The target is the capsular polysaccharide assembling protein CapF C-terminal domain-containing protein.

Target sequence: MDFKKIQPEYTDDRGKIVDILERVETDCVTLITSKKGARRGDHYHKKSLQYLYVLSGRLQLLTQMSGEKTLQTTIESGHMVSTPPWESHAFIAIDDSTMIVLTRGPRGGSTYEDDTYRLSEPLSIQTSEVGGSEGIGEVNE

Starting binder sequence: SREERIARLQRRLFERLAAAFQEEIEEAAEGVPPEDREGFRQRMRRERRERMMRGEPTELEQRQFAAMDAFHAALEGGDLAEAERIAYQ

Predicted complex (target, then binder):
């Protein structure tokens, strides 16, 4: 996984200006809200690449690039995360959270679902505790 | 149960793919001085991620992805025997 805290370009008495992402093609921009304890993902994409920016809240992020170990980190407001094709990922909301997701690849909407491949079991850190509530997230079918 | 079997097969597949990638890294690291090998391995992992961001997988990576595809297709088709064969290949 790759993530960074985005710094403001400009700050004054009125507030701040933040350039979240520059010079990146995007086919779809999605707003996602998650209630505390909600788990999303546990899937990968073959062609879609995503950039995720946390607007508010904190989330636990789990990722696994094919052929590598599962990684876990906490992300919060101001963090940018990228998930390339073939990197499985899951997000667990530590508190009520809002993210903006920019997707490049197969068209948004129904074609995004066509490029979504669900894991047979949730991502987890083998011998370590998985942050957040594994039993709250939905691992379907 | 069926669900437990499927989960075990997926773990086996991921372990097999992880071992193959780790072997590739270690073979490449043999030509690197021992004190530099960990930095070299980390660089290889970063470069792989960057290739995925560009959509430029190597031949080995393409074979690994094809195995994942075949495994999930076998599960969707209800063919656990095929999924098992792929996981233990």
């Amino acid at each position: 996984m790759d993530f960074k805290k985005i710094q403001p370009e400009y700050t004054d008495d009125r507030g701040k200006i933040v350039d979240i992402l520059e010079r990146v093609e995007t086919d779809c921009v999605t707003l996602i809200t998650s209630k505390k304890g909600a788990r999303r993902g546990d899937h990968y994409h073959k062609k879609s690449l995503q950039y995720l920016y946390v607007l508010s809240g904190r989330l636990q992020l789990l990722t696994q690039m094919s052929g590598e170990k599962t990684l876990q980190t906490t992300i919060e407001s101001g963090h940018m995360v990228s998930t390339p094709p073939w990197e499985s990922h899951a997000f667990i909301a530590i508190d009520d959270s809002t993210m903006i997701v920019l997707t490049r690849g197969p068209r948004g909407g129904s074609t995004y679902e066509d490029d979504t491949y669900r894991l047979s079991e949730p991502l987890s850190i083998q011998t370590s505790e998985v942050g957040g509530s594994e039993g709250i997230g939905e691992v379907n079918e | 149960s069926r669900e437990e079997r499927i989960a075990r097969l997926q773990r086996r597949l991921f372990e097999r793919l992880a071992a193959a990638f780790q072997e590739e890294i270690e073979e490449a690291a043999e030509g690197v001085p021992p004190e530099d090998r960990e930095g070299f391995r980390q660089r290889m992992r970063r470069e792989r991620r960057e290739r995925m961001m560009r959509g430029e997988p190597t031949e080995l990576e393409q074979r690994q992805f094809a195995a994942m595809d075949a495994f999930h297709a076998a599960l969707e088709g209800g063919d656990l025997a095929e999924a098992e064969r792929i996981a233990y290949q």

All structures and effects on binding described here are computational predictions, not measurements.

Consider first A18Q, R49I and F65I, made together in the starting binder. They are predicted to hurt binding, and the starting design remains the parent. In the parent, A18 (helix 1) rests on target G67, and F65 (helix 3) on target S66 and W86. R49 (helix 2) forms salt bridges with target D2 and E87 and hydrogen-bonds to target S82, none of which an isoleucine side chain can do. The candidate has no reliable bound arrangement, however, and the three effects cannot be separated.

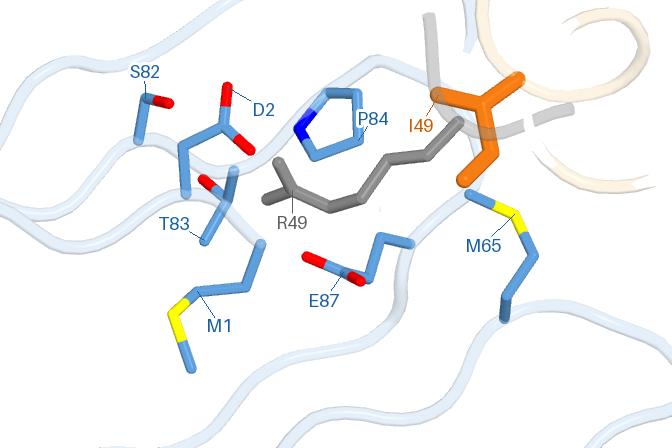
R49I near target D2, S82, P84 and E87, with the old side chain in gray, the new one in orange and target residues in blue. Dashes in these pictures mark polar contacts in a single prediction; only those that persist from model to model count as bonds in the text.

Should F14W be made in helix 1, predicted recognition of the target continues essentially unaltered, and the parent is kept. F14 lies against target L119, whereas the larger indole meets target Q64 and hydrogen-bonds to it. Binder Q10 also loses touch with L119. The new polar contact may roughly offset the lost packing.

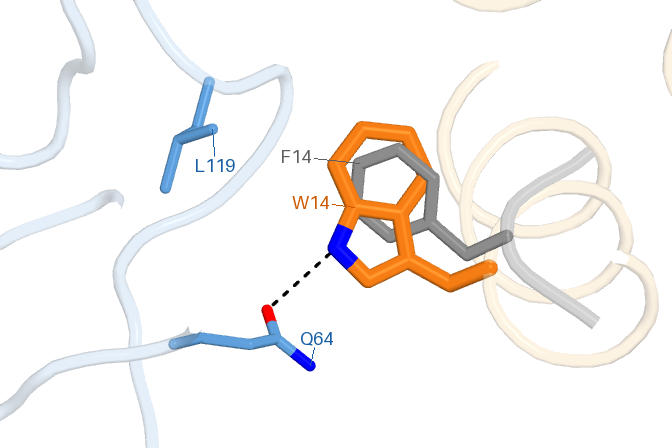
F14W with target Q64 and L119.

As a result of I6V, R48S and R49Y, predicted affinity decreases, and none is retained. Binder I6 only grazes target S120, but R48 in helix 2 pairs with target E68 and hydrogen-bonds to the backbone of target S66. Replacing it along with R49 removes positive charges that face acidic target residues. This plausibly explains the decline, although the model cannot place the candidate with confidence.

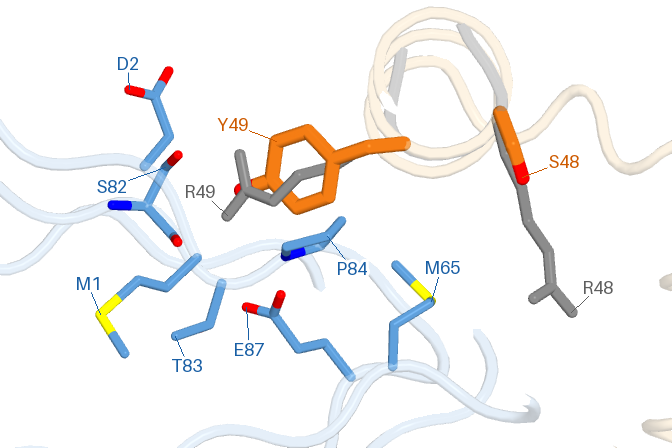
R49Y and R48S, overlaid on the parent's pose, near target D2, S82, P84 and E87.

In silico, the affinity of the candidate carrying F21Y and P57Y improves, and it becomes the parent. Y21 in helix 1 keeps the phenylalanine's packing against target G67 and E68. In a binder loop, P57 has no persistent contact, while Y57 reaches target W86. Binder R49 loses a hydrogen bond to target S82, and binder M52 leaves target P84. The added aromatic contact may outweigh these losses, but neither substitution is tested alone.

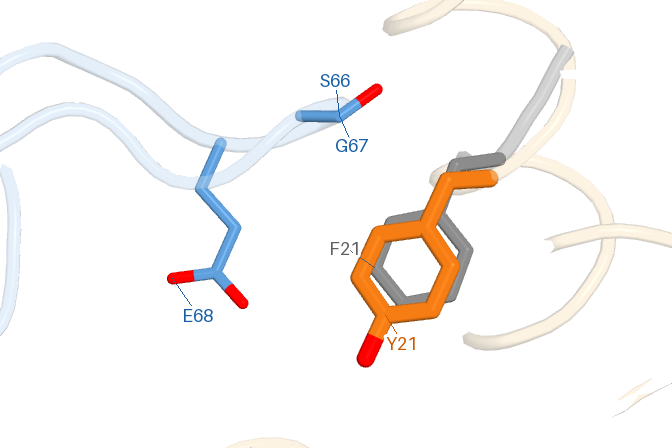
F21Y beside target S66, G67 and E68.

Consider next I6A, in helix 1. It is predicted to help binding and is carried forward. Both isoleucine and alanine merely brush target S120, so local contacts do not explain the gain. Alanine favors helices and may steady this one. Elsewhere, binder Q64 gains a hydrogen bond to target S66.

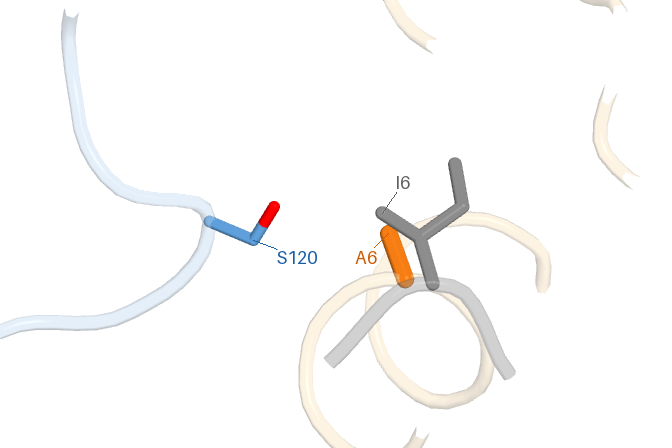
I6A beside target S120.

Should H72R be introduced in helix 3, modelled recognition stays about the same, and the parent stands. Arginine preserves the histidine's contact with target Y117 and is long enough to hydrogen-bond to the backbone of target R118. Meanwhile, binder D69 stops packing against target K46, so gain and loss may cancel.

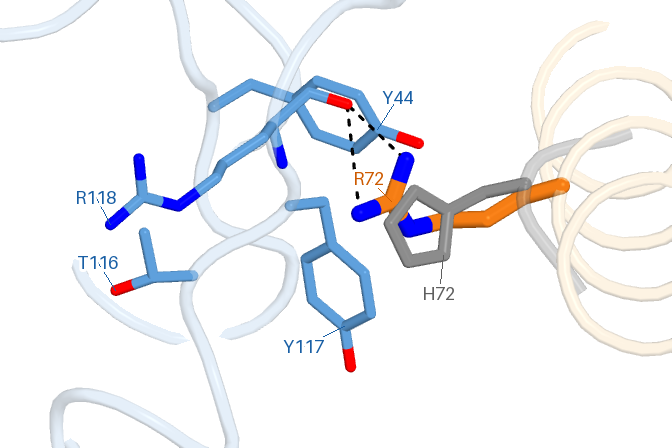
H72R with target Y44, Y117 and R118.

With A6P, Q10E and L17E, all in helix 1, computed affinity falls, and the candidate is discarded. P6 remains marginal to the interface, and E10 reproduces the glutamine's contacts with target L119 and S120. E17 hydrogen-bonds to target S66, which the leucine hardly reaches, but binder Q64 loses its own bond to that serine. Proline lacks the backbone NH that a helix uses and is a reasonable suspect, though its effect is not isolated.

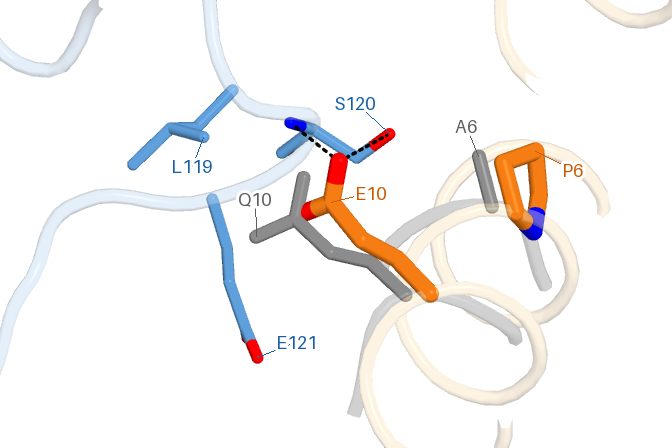
Q10E and A6P near target L119, S120 and E121.

In silico, the affinity of the M52R candidate drops far below that of the parent, which is kept. M52 in helix 2 sits against target M65 and W86, a nonpolar surface well suited to a flexible, uncharged side chain. No dependable complex is obtained with arginine. The likely cause is the cost of burying a bulky, charged group in this patch.

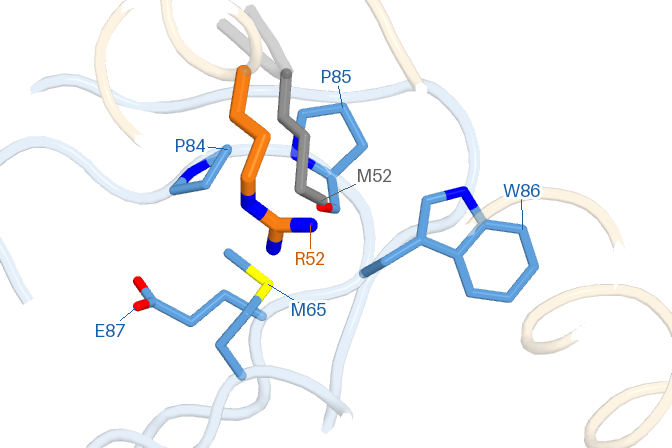
M52R, overlaid on the parent's pose, with target M65, P84 and W86.

The next candidate combines Y21A, R49W and M53D. It is predicted to bind less well and is not adopted. Binder A21 still touches target G67 but no longer reaches E68. W49 spreads over target D2, L49, Y51 and S82 to P84, at the expense of the arginine's salt bridge to E87. In helix 2, D53 trades much of the methionine's packing on target L49, Y51, S82 and P84 for a hydrogen bond to Y51 and a salt bridge to R104. Binder R46 now pairs with target D2, but binder R48 and Q64 lose their hydrogen bonds to target S66. The new contacts apparently fail to repay those surrendered.

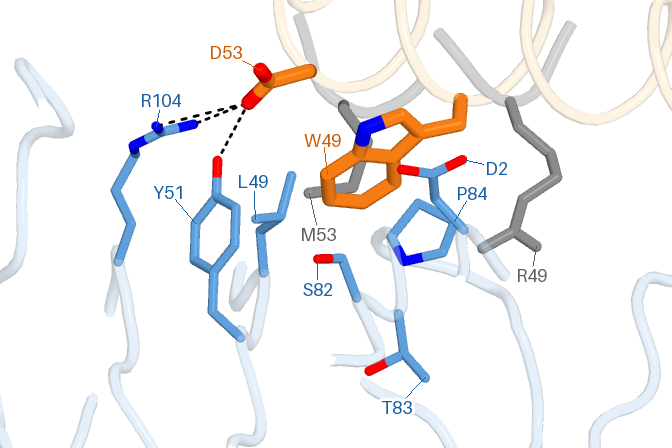
R49W and M53D with target D2, L49, Y51, S82, P84 and R104.

Should F14Y and Y57N be made together, predicted recognition deteriorates, so the parent is unchanged. In this parent, F14 touches target Q64 and L119, whereas Y14 keeps only Q64. The small, polar N57 gives up the tyrosine's contact with target W86, and binder H72 shifts from target Y117 to Y44. Either loss of aromatic packing could contribute to the decline.

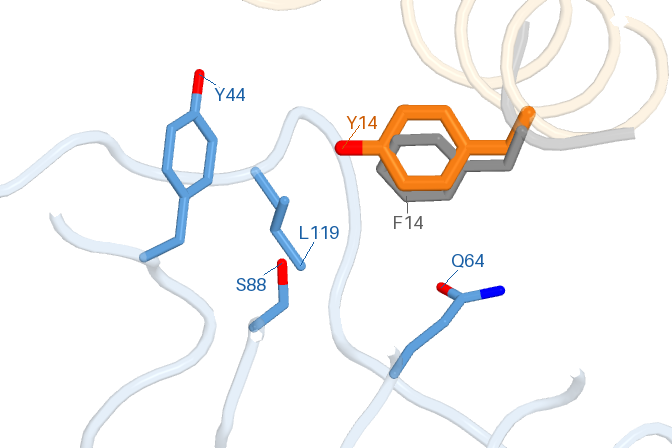
F14Y with target Y44, Q64 and L119.

As a result of M68F in helix 3, expected affinity decreases, and methionine is retained. Both side chains lie against target Y44 and W86. Binder M52 regains target P84, while binder Q64 loses its hydrogen bond to target S66. The contacts offer no clear explanation, but a rigid ring may fit beside the target's aromatics less easily than a pliable chain.

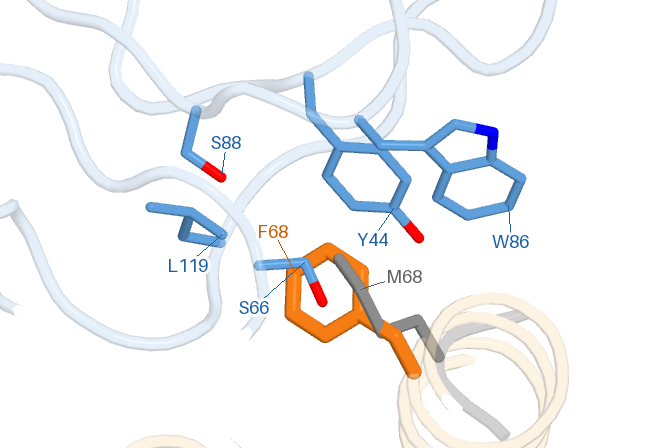
M68F with target Y44, S66 and W86.

In silico, the candidate with Q10F, F14V and R49E falls far short of the parent in affinity and is dropped. It yields no trustworthy pose, so the reasons are inferred from the parent. Binder F10 cannot make the glutamine's side-chain hydrogen bonding to target S120, and V14 offers less surface to target Q64 and L119. E49 would bring a negative charge close to target D2 and E87.

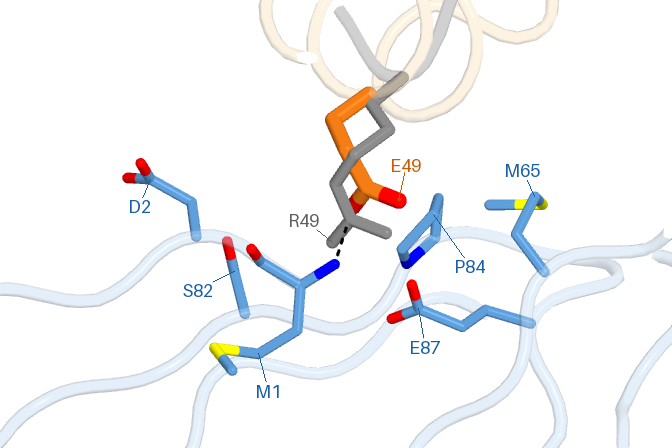
R49E near target D2, S82 and E87.

Consider F14L on its own. It is predicted to weaken binding and is not kept. The binder's phenylalanine contacts target Q64 and L119, but leucine only skims Q64. Given that tryptophan is tolerated here, the position seems to need a side chain with the reach of an aromatic ring, beyond simple hydrophobicity.

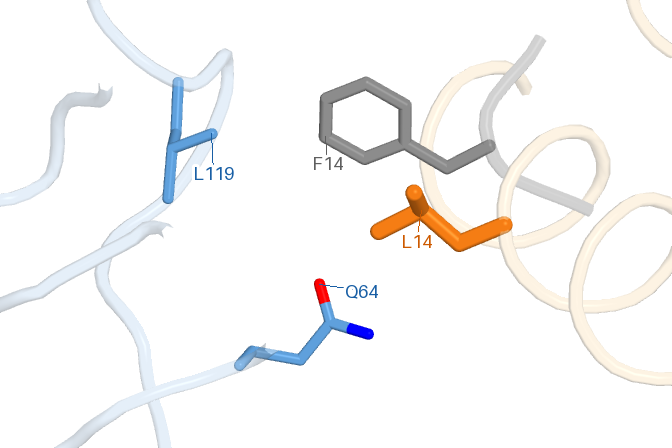
F14L with target Q64 and L119.

Should R48H and M53E be combined, modelled recognition deteriorates sharply, and the parent stays. Binder H48 still touches target M65 and hydrogen-bonds to E68, but the arginine's salt bridge and its bond to the S66 backbone are gone. Binder E53 abandons the methionine's packing around target L49, Y51 and P84 and approaches the like-charged D2. Other contacts shift too, with binder A18 leaving target G67. Repulsion and lost packing probably compound the weaker pairing at position 48.

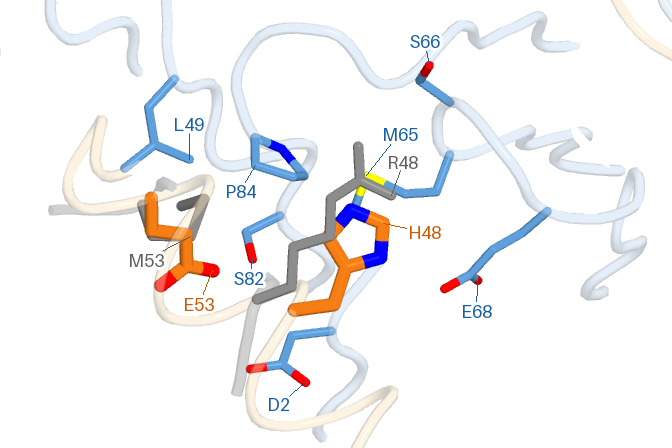
M53E and R48H with target D2, L49, S66, E68 and P84.

As a result of S1G, Q10E and H72R, predicted affinity increases, and this candidate becomes the parent. Binder residue 1 makes no lasting contact in either form. E10 keeps the glutamine's packing on target L119 and S120 and its hydrogen bonds to S120. Binder R72 retains target Y117 and adds hydrogen bonds to Y44 and the R118 backbone. Since H72R alone is neutral and Q10E also occurs in a poorer candidate, the gain cannot be assigned to one substitution.

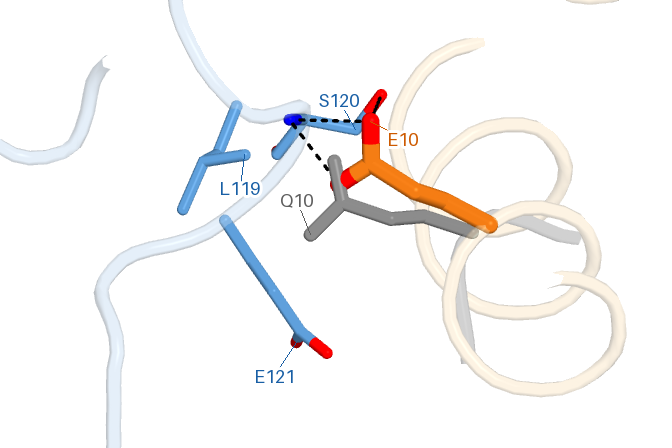
Q10E with target L119, S120 and E121.

In silico, the affinity of the candidate bearing E10D and A18Y declines steeply, and both are rejected. No convincing bound pose emerges. Aspartate is a methylene shorter than glutamate and may not reach target S120, while tyrosine may be too large where binder A18 meets target G67. Either could disrupt the seating of helix 1.

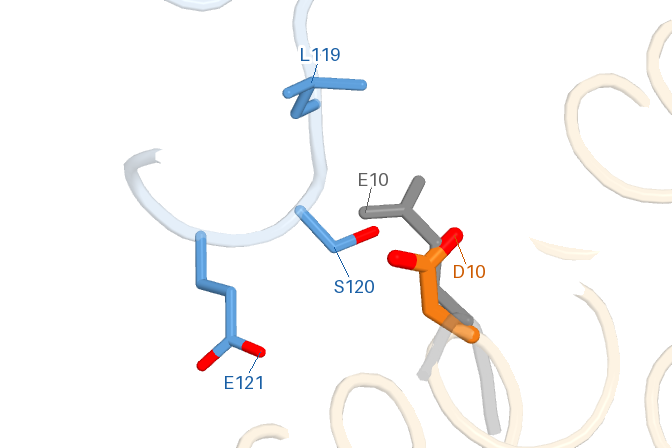
E10D, overlaid on the parent's pose, near target L119, S120 and E121.

Consider A18S, E61D and I86V. Together they are predicted to help binding, and all are carried forward. Binder S18 is small enough to keep the alanine's contact with target G67, while positions 61 (helix 3) and 86 (helix 4) have no sustained target contact before or after. Binder Y21 gains a hydrogen bond to target E68, and binder R45 and R48 settle against target E68 and M65, respectively. Binder F14 loses target L119, and binder R72 loses target Y117. A closer fit along the target's M65 to E68 loop may underlie the gain, though no single substitution can be credited.

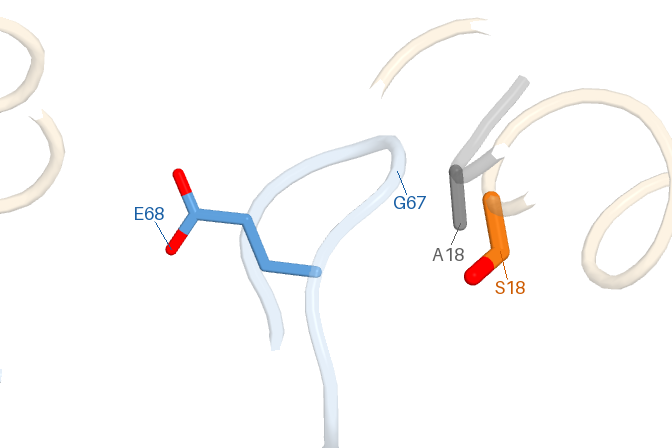
A18S beside target G67 and E68.

This candidate is the best design overall. It carries S1G, I6A, Q10E, A18S, F21Y, P57Y, E61D, H72R and I86V, and is predicted to bind far better than the starting design, with a confidently modelled interface.

Final binder sequence: GREERAARLERRLFERLSAAYQEEIEEAAEGVPPEDREGFRQRMRRERRERMMRGEYTELDQRQFAAMDAFRAALEGGDLAEAERVAYQ

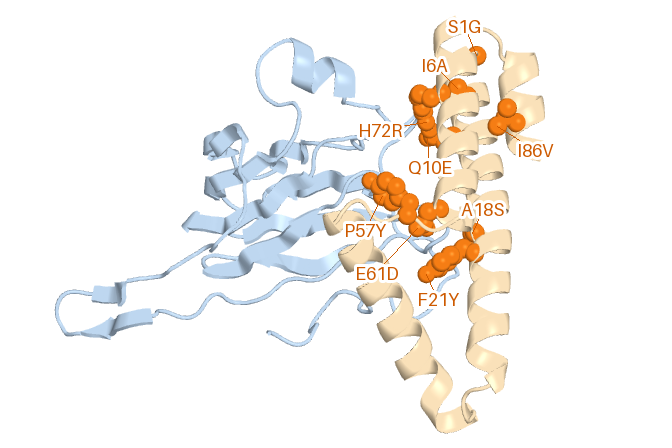
The final complex, with the target in pale blue, the binder in pale orange and side chains that differ from the start as orange spheres.

The predictions favor a binder with a nonpolar center flanked by matched charges. Binder M52, M53 and M68 cover the target surface formed by Y44, L49, Y51, M65, P84 and W86, with the aromatic Y57 and F65 also resting on W86. Around this center, binder R48, R49 and R11 pair with target E68, E87 and E121, respectively, and binder D69 with target K46. Along helix 1, the predictions favor alanine at 6, glutamine or glutamate at 10 to hydrogen-bond with target S120, and phenylalanine or tryptophan at 14. They also favor a small residue at 18 against target G67, and an aromatic at 21 beside target E68.

The clearest changes to avoid, each predicted to weaken binding on its own, are arginine at binder position 52, phenylalanine at 68 and leucine at 14. Evidence from combined substitutions is less certain, but it argues against replacing R48 or R49, placing an acid at 53, enlarging residue 18 substantially, or putting aspartate or phenylalanine at 10.